Engineer: The target is an SH3 domain-containing protein from Streptomyces.

Target sequence: MFLRTRAGRNTASVLTTLLLLGGMGAATAGTSHAGSQAVYCNVYGGVNGGGQGVMKGTYNLKNGPSASCPNQRSVSTNTTFYFWCGGYNDAGNLWLYGRVAGGTSASDYGWMSADNFKSWPTGWSYC

Starting binder sequence: MPKMKTVTYAEMERIFDEIQDKHPDAIIIGNEEPEPDGSTVYNVTVFIGDKTEFYLFRVPPEQ

Analyst: All structures and binding effects here are model predictions, so experiments might show something different.

Engineer: Does the variant with binder glutamate 35 to lysine bind more tightly than the starting design, our baseline?

Analyst: No, it is predicted to bind far less tightly. In the binder's first strand, Glu35 forms a salt bridge with target Arg99 and hydrogen bonds to target Tyr82 and the Gly102 backbone. The lysine variant has no reliable placement, plausibly because a positive charge now faces that arginine.

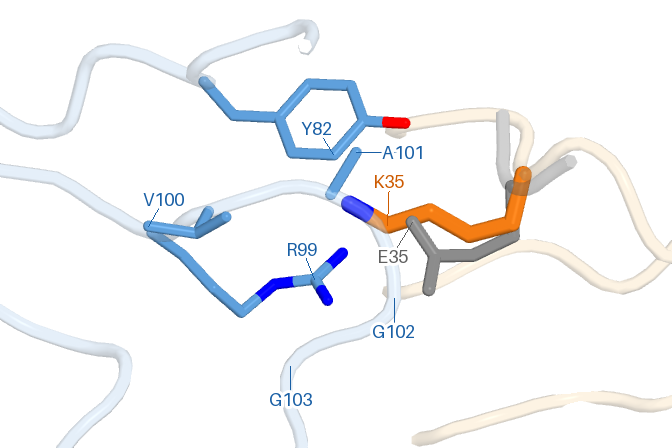
Glutamate 35 to lysine, overlaid on the earlier pose near target Tyr82, Arg99 and Gly102, with the old side chain gray, the new one orange and target residues blue. Throughout, dashed lines are the polar contacts of just the one model drawn; the discussion ignores those that don't recur across predictions.

Engineer: Should I expect asparagine 43 to phenylalanine to leave binding intact, or change it?

Analyst: Expect a large change for the worse. Asn43, in the binder's second strand, rests against target Val47 and Trp84. With phenylalanine, the model cannot settle on a complex. Those neighbours are hydrophobic, but the ring may be too bulky to fit between them.

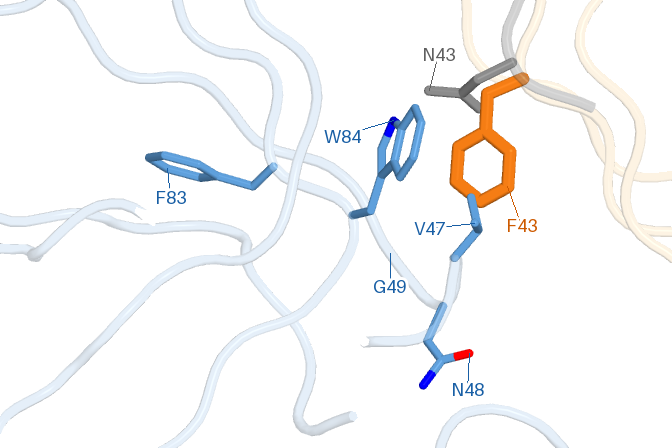
Asparagine 43 to phenylalanine, beside target Val47 and Trp84.

Engineer: With phenylalanine 47 to valine, would you call the binder stronger or weaker?

Analyst: Neither; predicted binding is comparable. Second-strand Phe47 touches target Met24, while valine finds no consistent partner. Other contacts also fade, including binder Asp21's salt bridge to target Arg9, so these appear dispensable. The baseline stays.

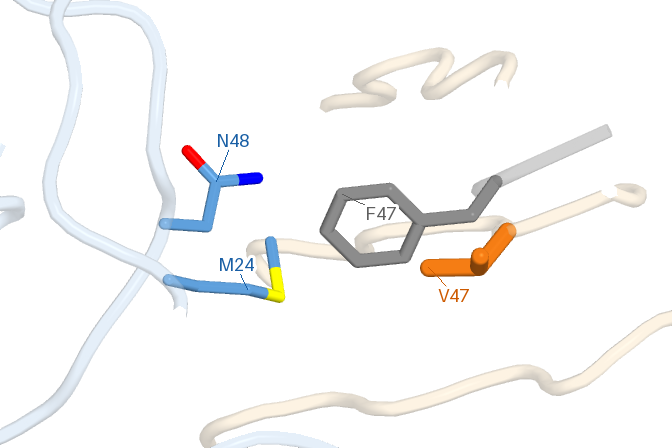
Phenylalanine 47 to valine, with target Met24 and Asn48.

Engineer: Do isoleucine 29 to methionine and proline 34 to lysine together make a better binder?

Analyst: Yes, in the prediction they do, and both enter the baseline. They lie in the binder's first strand. Met29 keeps isoleucine's contact with target Leu3 but not Leu21, and Lys34 retains the backbone hydrogen bond to target Tyr82. Binder Gln20 gains a bond to target Arg4's backbone, while binder Glu32 loses one to target Met1's. This exchange doesn't clearly explain the gain, and neither substitution can be credited alone.

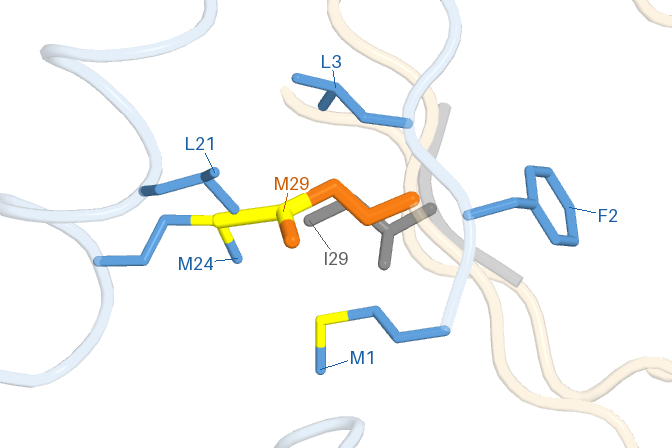
Isoleucine 29 to methionine, near target Leu3 and Leu21.

Engineer: Weaker or stronger: the binder with methionine 4 to glutamine and glutamate 33 to aspartate?

Analyst: Much weaker, as modelled. In a binder loop, Met4 lies against target Arg99 and Thr104; glutamine instead hydrogen bonds to target Tyr109 and the Thr104 backbone. First-strand Glu33 contacts target Tyr82, hydrogen bonds to Trp84 and pairs with Arg99. The shorter aspartate keeps these except the Trp84 bond. That loss may matter, but either substitution could be responsible.

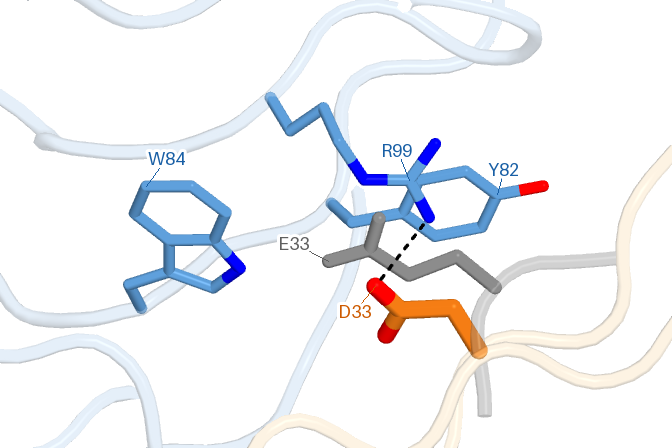
Glutamate 33 to aspartate, with target Tyr82, Trp84 and Arg99.

Engineer: Should phenylalanine 16 to tyrosine with glutamate 33 to glycine be considered a gain-of-binding variant?

Analyst: No, it shows a large predicted loss. In the binder's helix, Tyr16 meets target Phe2 and Arg4 just as phenylalanine does. Gly33 gives up all of glutamate's interactions and only grazes the target loop from Val47 to Gly49, and the binder shifts position. Glycine is the likelier cause, though it isn't isolated.

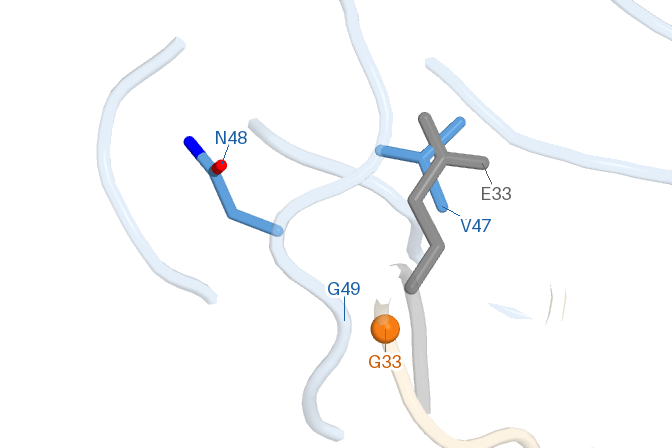
Glutamate 33 to glycine, with the old binder overlaid on the new pose near target Val47, Asn48 and Gly49.

Engineer: Does the variant with asparagine 43 to glycine and leucine 56 to isoleucine bind more tightly than the baseline?

Analyst: No, far less tightly, by the model's estimate. Binder Gly43 loses asparagine's contact with target Trp84 and merely brushes Val47. In the binder's third strand, Ile56 keeps leucine's partners, target Trp84 and Tyr109. Glycine may leave a gap and loosen its strand, but isoleucine's different branching could also contribute.

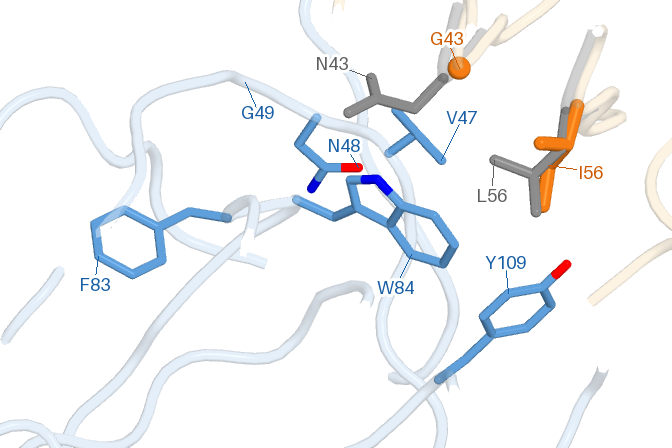
Asparagine 43 to glycine and leucine 56 to isoleucine, around target Val47, Trp84 and Tyr109.

Engineer: Should I expect glutamate 33 to valine to preserve binding, or change it?

Analyst: Expect it to change greatly, for the worse. No dependable complex emerges, and this time binder position 33 is the only change. Valine can neither accept a hydrogen bond from target Trp84 nor balance target Arg99's charge, which suggests that glutamate's carboxylate is an anchor.

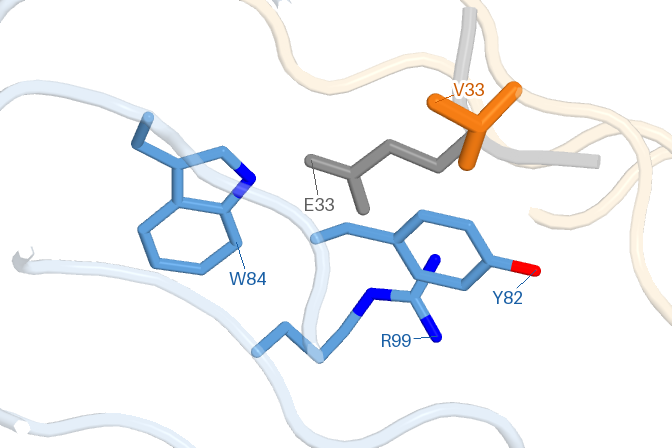
Glutamate 33 to valine, beside target Tyr82, Trp84 and Arg99.

Engineer: With glutamate 33 to leucine and threonine 45 to isoleucine, is the result stronger or weaker?

Analyst: Far weaker in the prediction, with no trustworthy binding arrangement. In the baseline, second-strand Thr45 only skims target Asn48. Leucine approaches glutamate's size but cannot make its polar bonds to target Trp84 and Arg99. That fits the valine result, although Ile45's share is unknown.

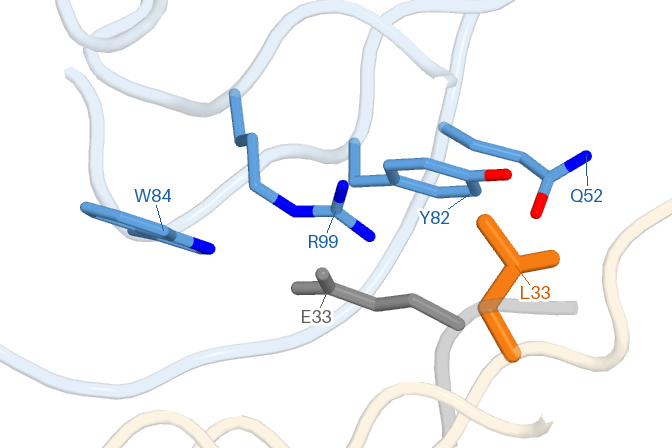
Glutamate 33 to leucine, overlaid on the earlier pose near target Tyr82, Trp84 and Arg99.

Engineer: Do methionine 1 to glycine and glutamate 33 to lysine make a better binder?

Analyst: No, a much worse one is predicted, and its placement is uncertain. The binder's N-terminal Met1 lies against target Tyr44, Tyr97 and Tyr109, packing that glycine cannot supply. Lys33 reverses the charge next to target Arg99. Either change could hurt.

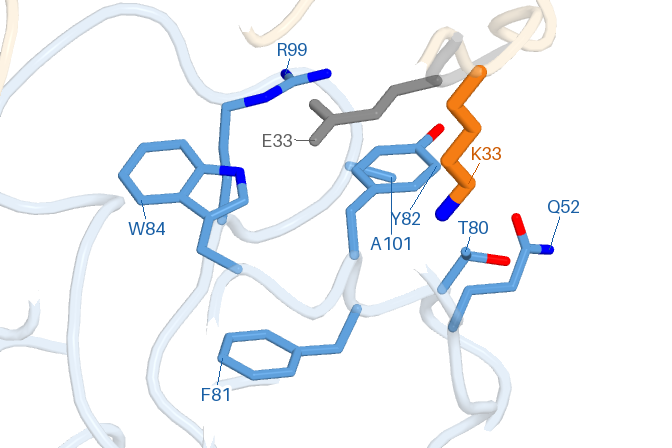
Glutamate 33 to lysine, overlaid on the earlier pose near target Tyr82, Trp84 and Arg99.

Engineer: Weaker or stronger: the binder with leucine 56 to arginine?

Analyst: Much weaker, according to the model, which finds no convincing way to dock it. Binder Leu56 sits on the rings of target Trp84 and Tyr109. Arginine probably suits that patch poorly, being longer and bringing a positive charge near target Arg99.

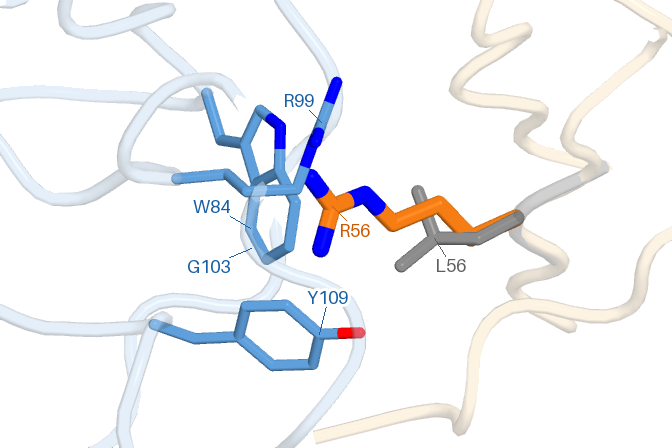
Leucine 56 to arginine, overlaid on the earlier pose near target Trp84, Arg99 and Tyr109.

Engineer: Should glutamate 35 to aspartate count as a gain-of-binding variant?

Analyst: Yes, it gains predicted binding and joins the baseline. Binder Asp35 keeps the salt bridge to target Arg99 and the hydrogen bonds to target Tyr82 and the Gly102 backbone. Those unchanged contacts don't explain the gain, though a shorter acid may have less flexibility to lose on binding. Alongside the lysine result, this suggests the site prefers a negative charge.

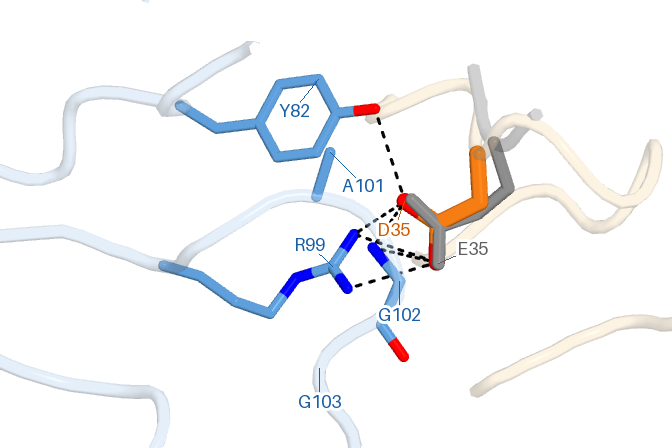
Glutamate 35 to aspartate, with target Tyr82, Arg99 and Gly102.

Engineer: Does the asparagine 31 to glutamine variant bind more tightly than this baseline?

Analyst: No, it is computed to bind less tightly. First-strand Asn31 touches target Met1 and hydrogen bonds to the target's Gly49 backbone. Glutamine leaves Met1, rests on Gly49 and bonds to the Gly50 backbone instead. Binder Asn43 and Thr45 also lose their bonds to that loop, so the extra length may disturb a shared network.

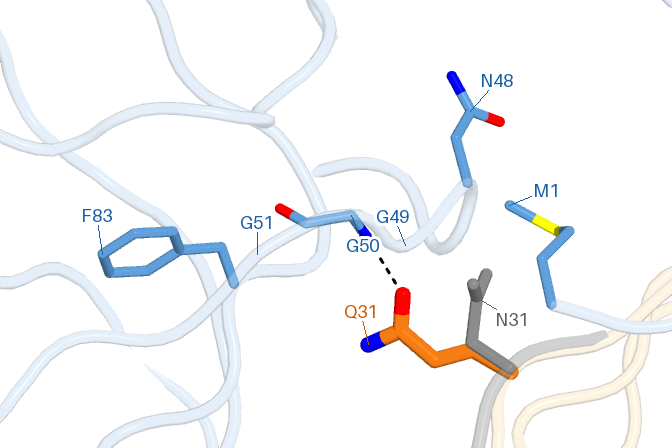
Asparagine 31 to glutamine, near target Met1, Gly49 and Gly50.

Engineer: Should I expect glycine 30 to leucine with tyrosine 42 to phenylalanine to leave binding intact, or change it?

Analyst: Expect it to stay about intact, so neither is kept. First-strand position 30 bonds to target Phe2 backbone to backbone, which leucine also manages. Second-strand Phe42 loses tyrosine's steady contact with Phe2, and binder Phe16 loses its own. A new salt bridge from binder Glu13 to target Arg4 may compensate.

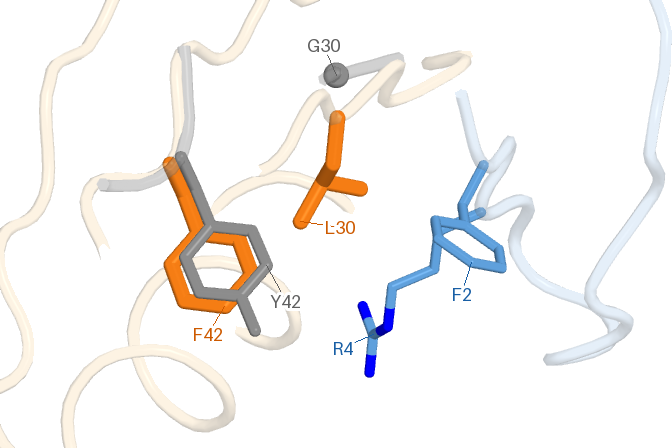
Glycine 30 to leucine and tyrosine 42 to phenylalanine, with target Phe2 and Arg4.

Engineer: With glutamine 20 to methionine, would you call the binder stronger or weaker?

Analyst: Neither; modelled binding is similar, and the baseline stands. From the binder's helix, Gln20 hydrogen bonds to target Arg4. Methionine gives up those bonds but lies along target Arg4 and Thr5, with a backbone bond to Arg6. Binder Glu13 replaces Asp17 as Arg4's salt-bridge partner, and binder Tyr9 adds a hydrogen bond. That arginine seems able to accept alternative partners.

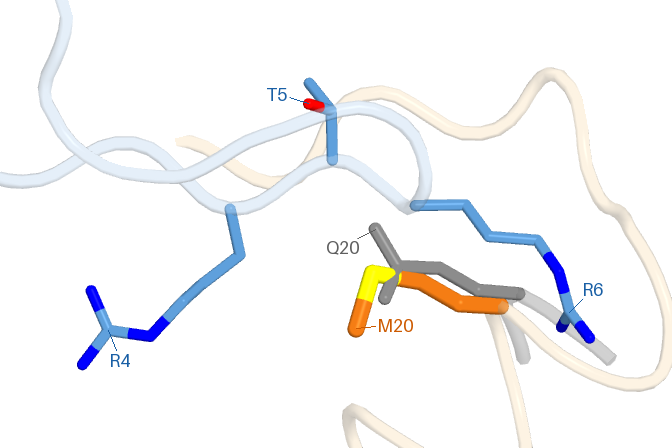
Glutamine 20 to methionine, beside target Arg4, Thr5 and Arg6.

Engineer: Does methionine 4 to tyrosine make a better binder?

Analyst: No, the prediction is a worse one. The loop tyrosine keeps contact with target Thr104 but not Arg99. Binder Arg58 also comes close to target Arg99, as it does in the variant containing Gln4. Replacing methionine may permit this repulsive pairing, though other contacts change too.

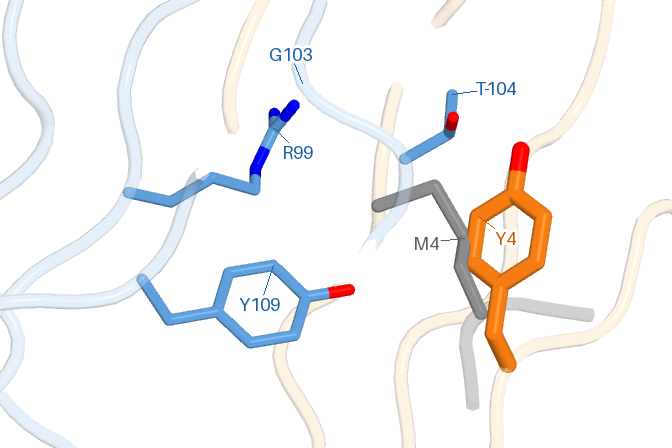
Methionine 4 to tyrosine, near target Arg99, Thr104 and Tyr109.

Engineer: Weaker or stronger: the binder with asparagine 43 to serine?

Analyst: Stronger, as predicted, and this becomes the baseline. Binder Ser43 still fits against target Val47 and Trp84, and trades a hydrogen bond to the Gly49 backbone for one to Trp84. The gain comes despite losses elsewhere, including binder Asp35's bond to target Tyr82. Given the phenylalanine and glycine variants, a small polar side chain seems to suit this spot.

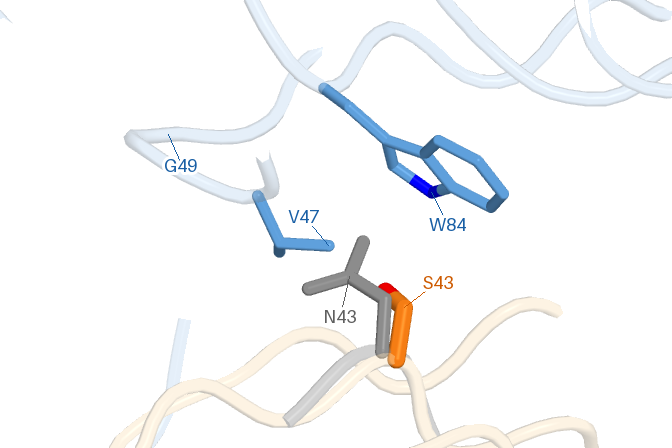
Asparagine 43 to serine, with target Val47, Gly49 and Trp84.

Engineer: Should phenylalanine 54 to tyrosine be considered a gain-of-binding variant?

Analyst: No, its computed effect is neutral, and it isn't carried forward. In the binder's third strand, either ring covers target Gly46 and Val47. Tyrosine adds a hydrogen bond to target Asn48, perhaps worth little because it replaces bonds to water.

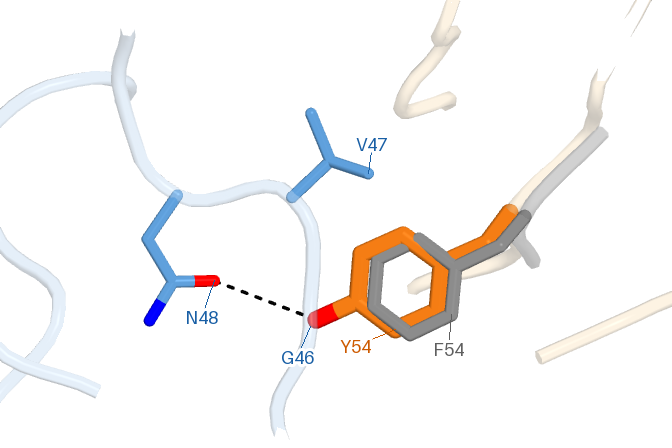
Phenylalanine 54 to tyrosine, beside target Gly46, Val47 and Asn48.

Engineer: Does the variant with glutamate 33 to isoleucine and valine 41 to aspartate bind more tightly than the baseline?

Analyst: No, predicted binding is far weaker, with no well-defined complex. Isoleucine cannot reproduce binder Glu33's bonds to target Trp84 and Arg99. Second-strand Val41 rests against that arginine, but an acid there doesn't rescue the variant. Aspartate's own effect remains unresolved.

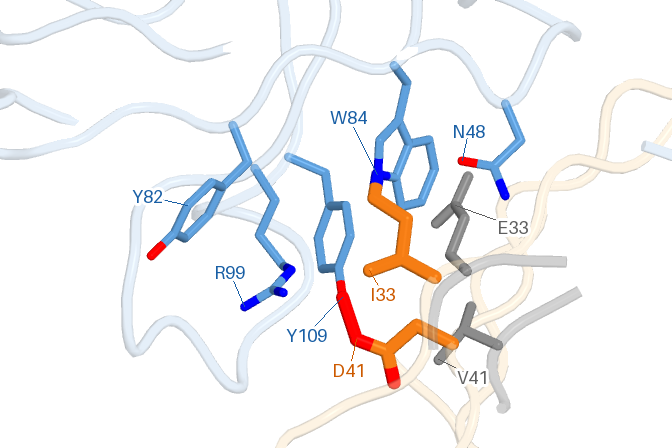
Glutamate 33 to isoleucine and valine 41 to aspartate, near target Tyr82, Trp84 and Arg99.

Engineer: Which design comes out best overall?

Analyst: The one combining isoleucine 29 to methionine, proline 34 to lysine, glutamate 35 to aspartate and asparagine 43 to serine. It is predicted to bind far better than the start, with a confidently modelled interface.

Final binder sequence: MPKMKTVTYAEMERIFDEIQDKHPDAIIMGNEEKDPDGSTVYSVTVFIGDKTEFYLFRVPPEQ

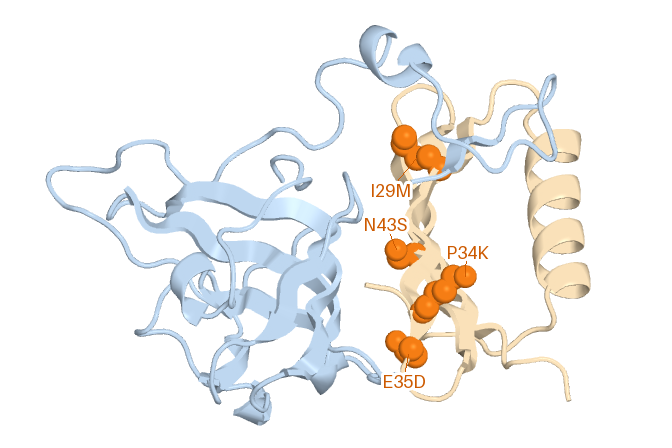
The whole final complex, with the target pale blue, the binder pale orange and side chains that differ from the start as orange spheres.

Engineer: What does this target want from a binder?

Analyst: The predictions favor acids facing target Arg99: glutamate at binder position 33, where it also reaches target Trp84, and aspartate at 35. Every variant replacing Glu33 fares far worse, though only valine is tried alone. Around target Trp84, they favor small, polar Ser43 and hydrophobic Leu56. They also prefer Asn31 to glutamine against the target's glycine-rich loop, and Met4 to tyrosine beside target Thr104.

Binder positions 28 and 30 pair through their backbones with target Arg4 and Phe2, while helix residues Asp17 and Asp21 meet the target's N-terminal arginines. Met29 and Lys34 are supported only as a pair. Binder positions 20, 47 and 54 tolerate the substitutions tried, without gaining from them.

The predictions argue against positive charge near target Arg99, a bulky ring at binder position 43, and giving up the reach and charge of binder Glu33.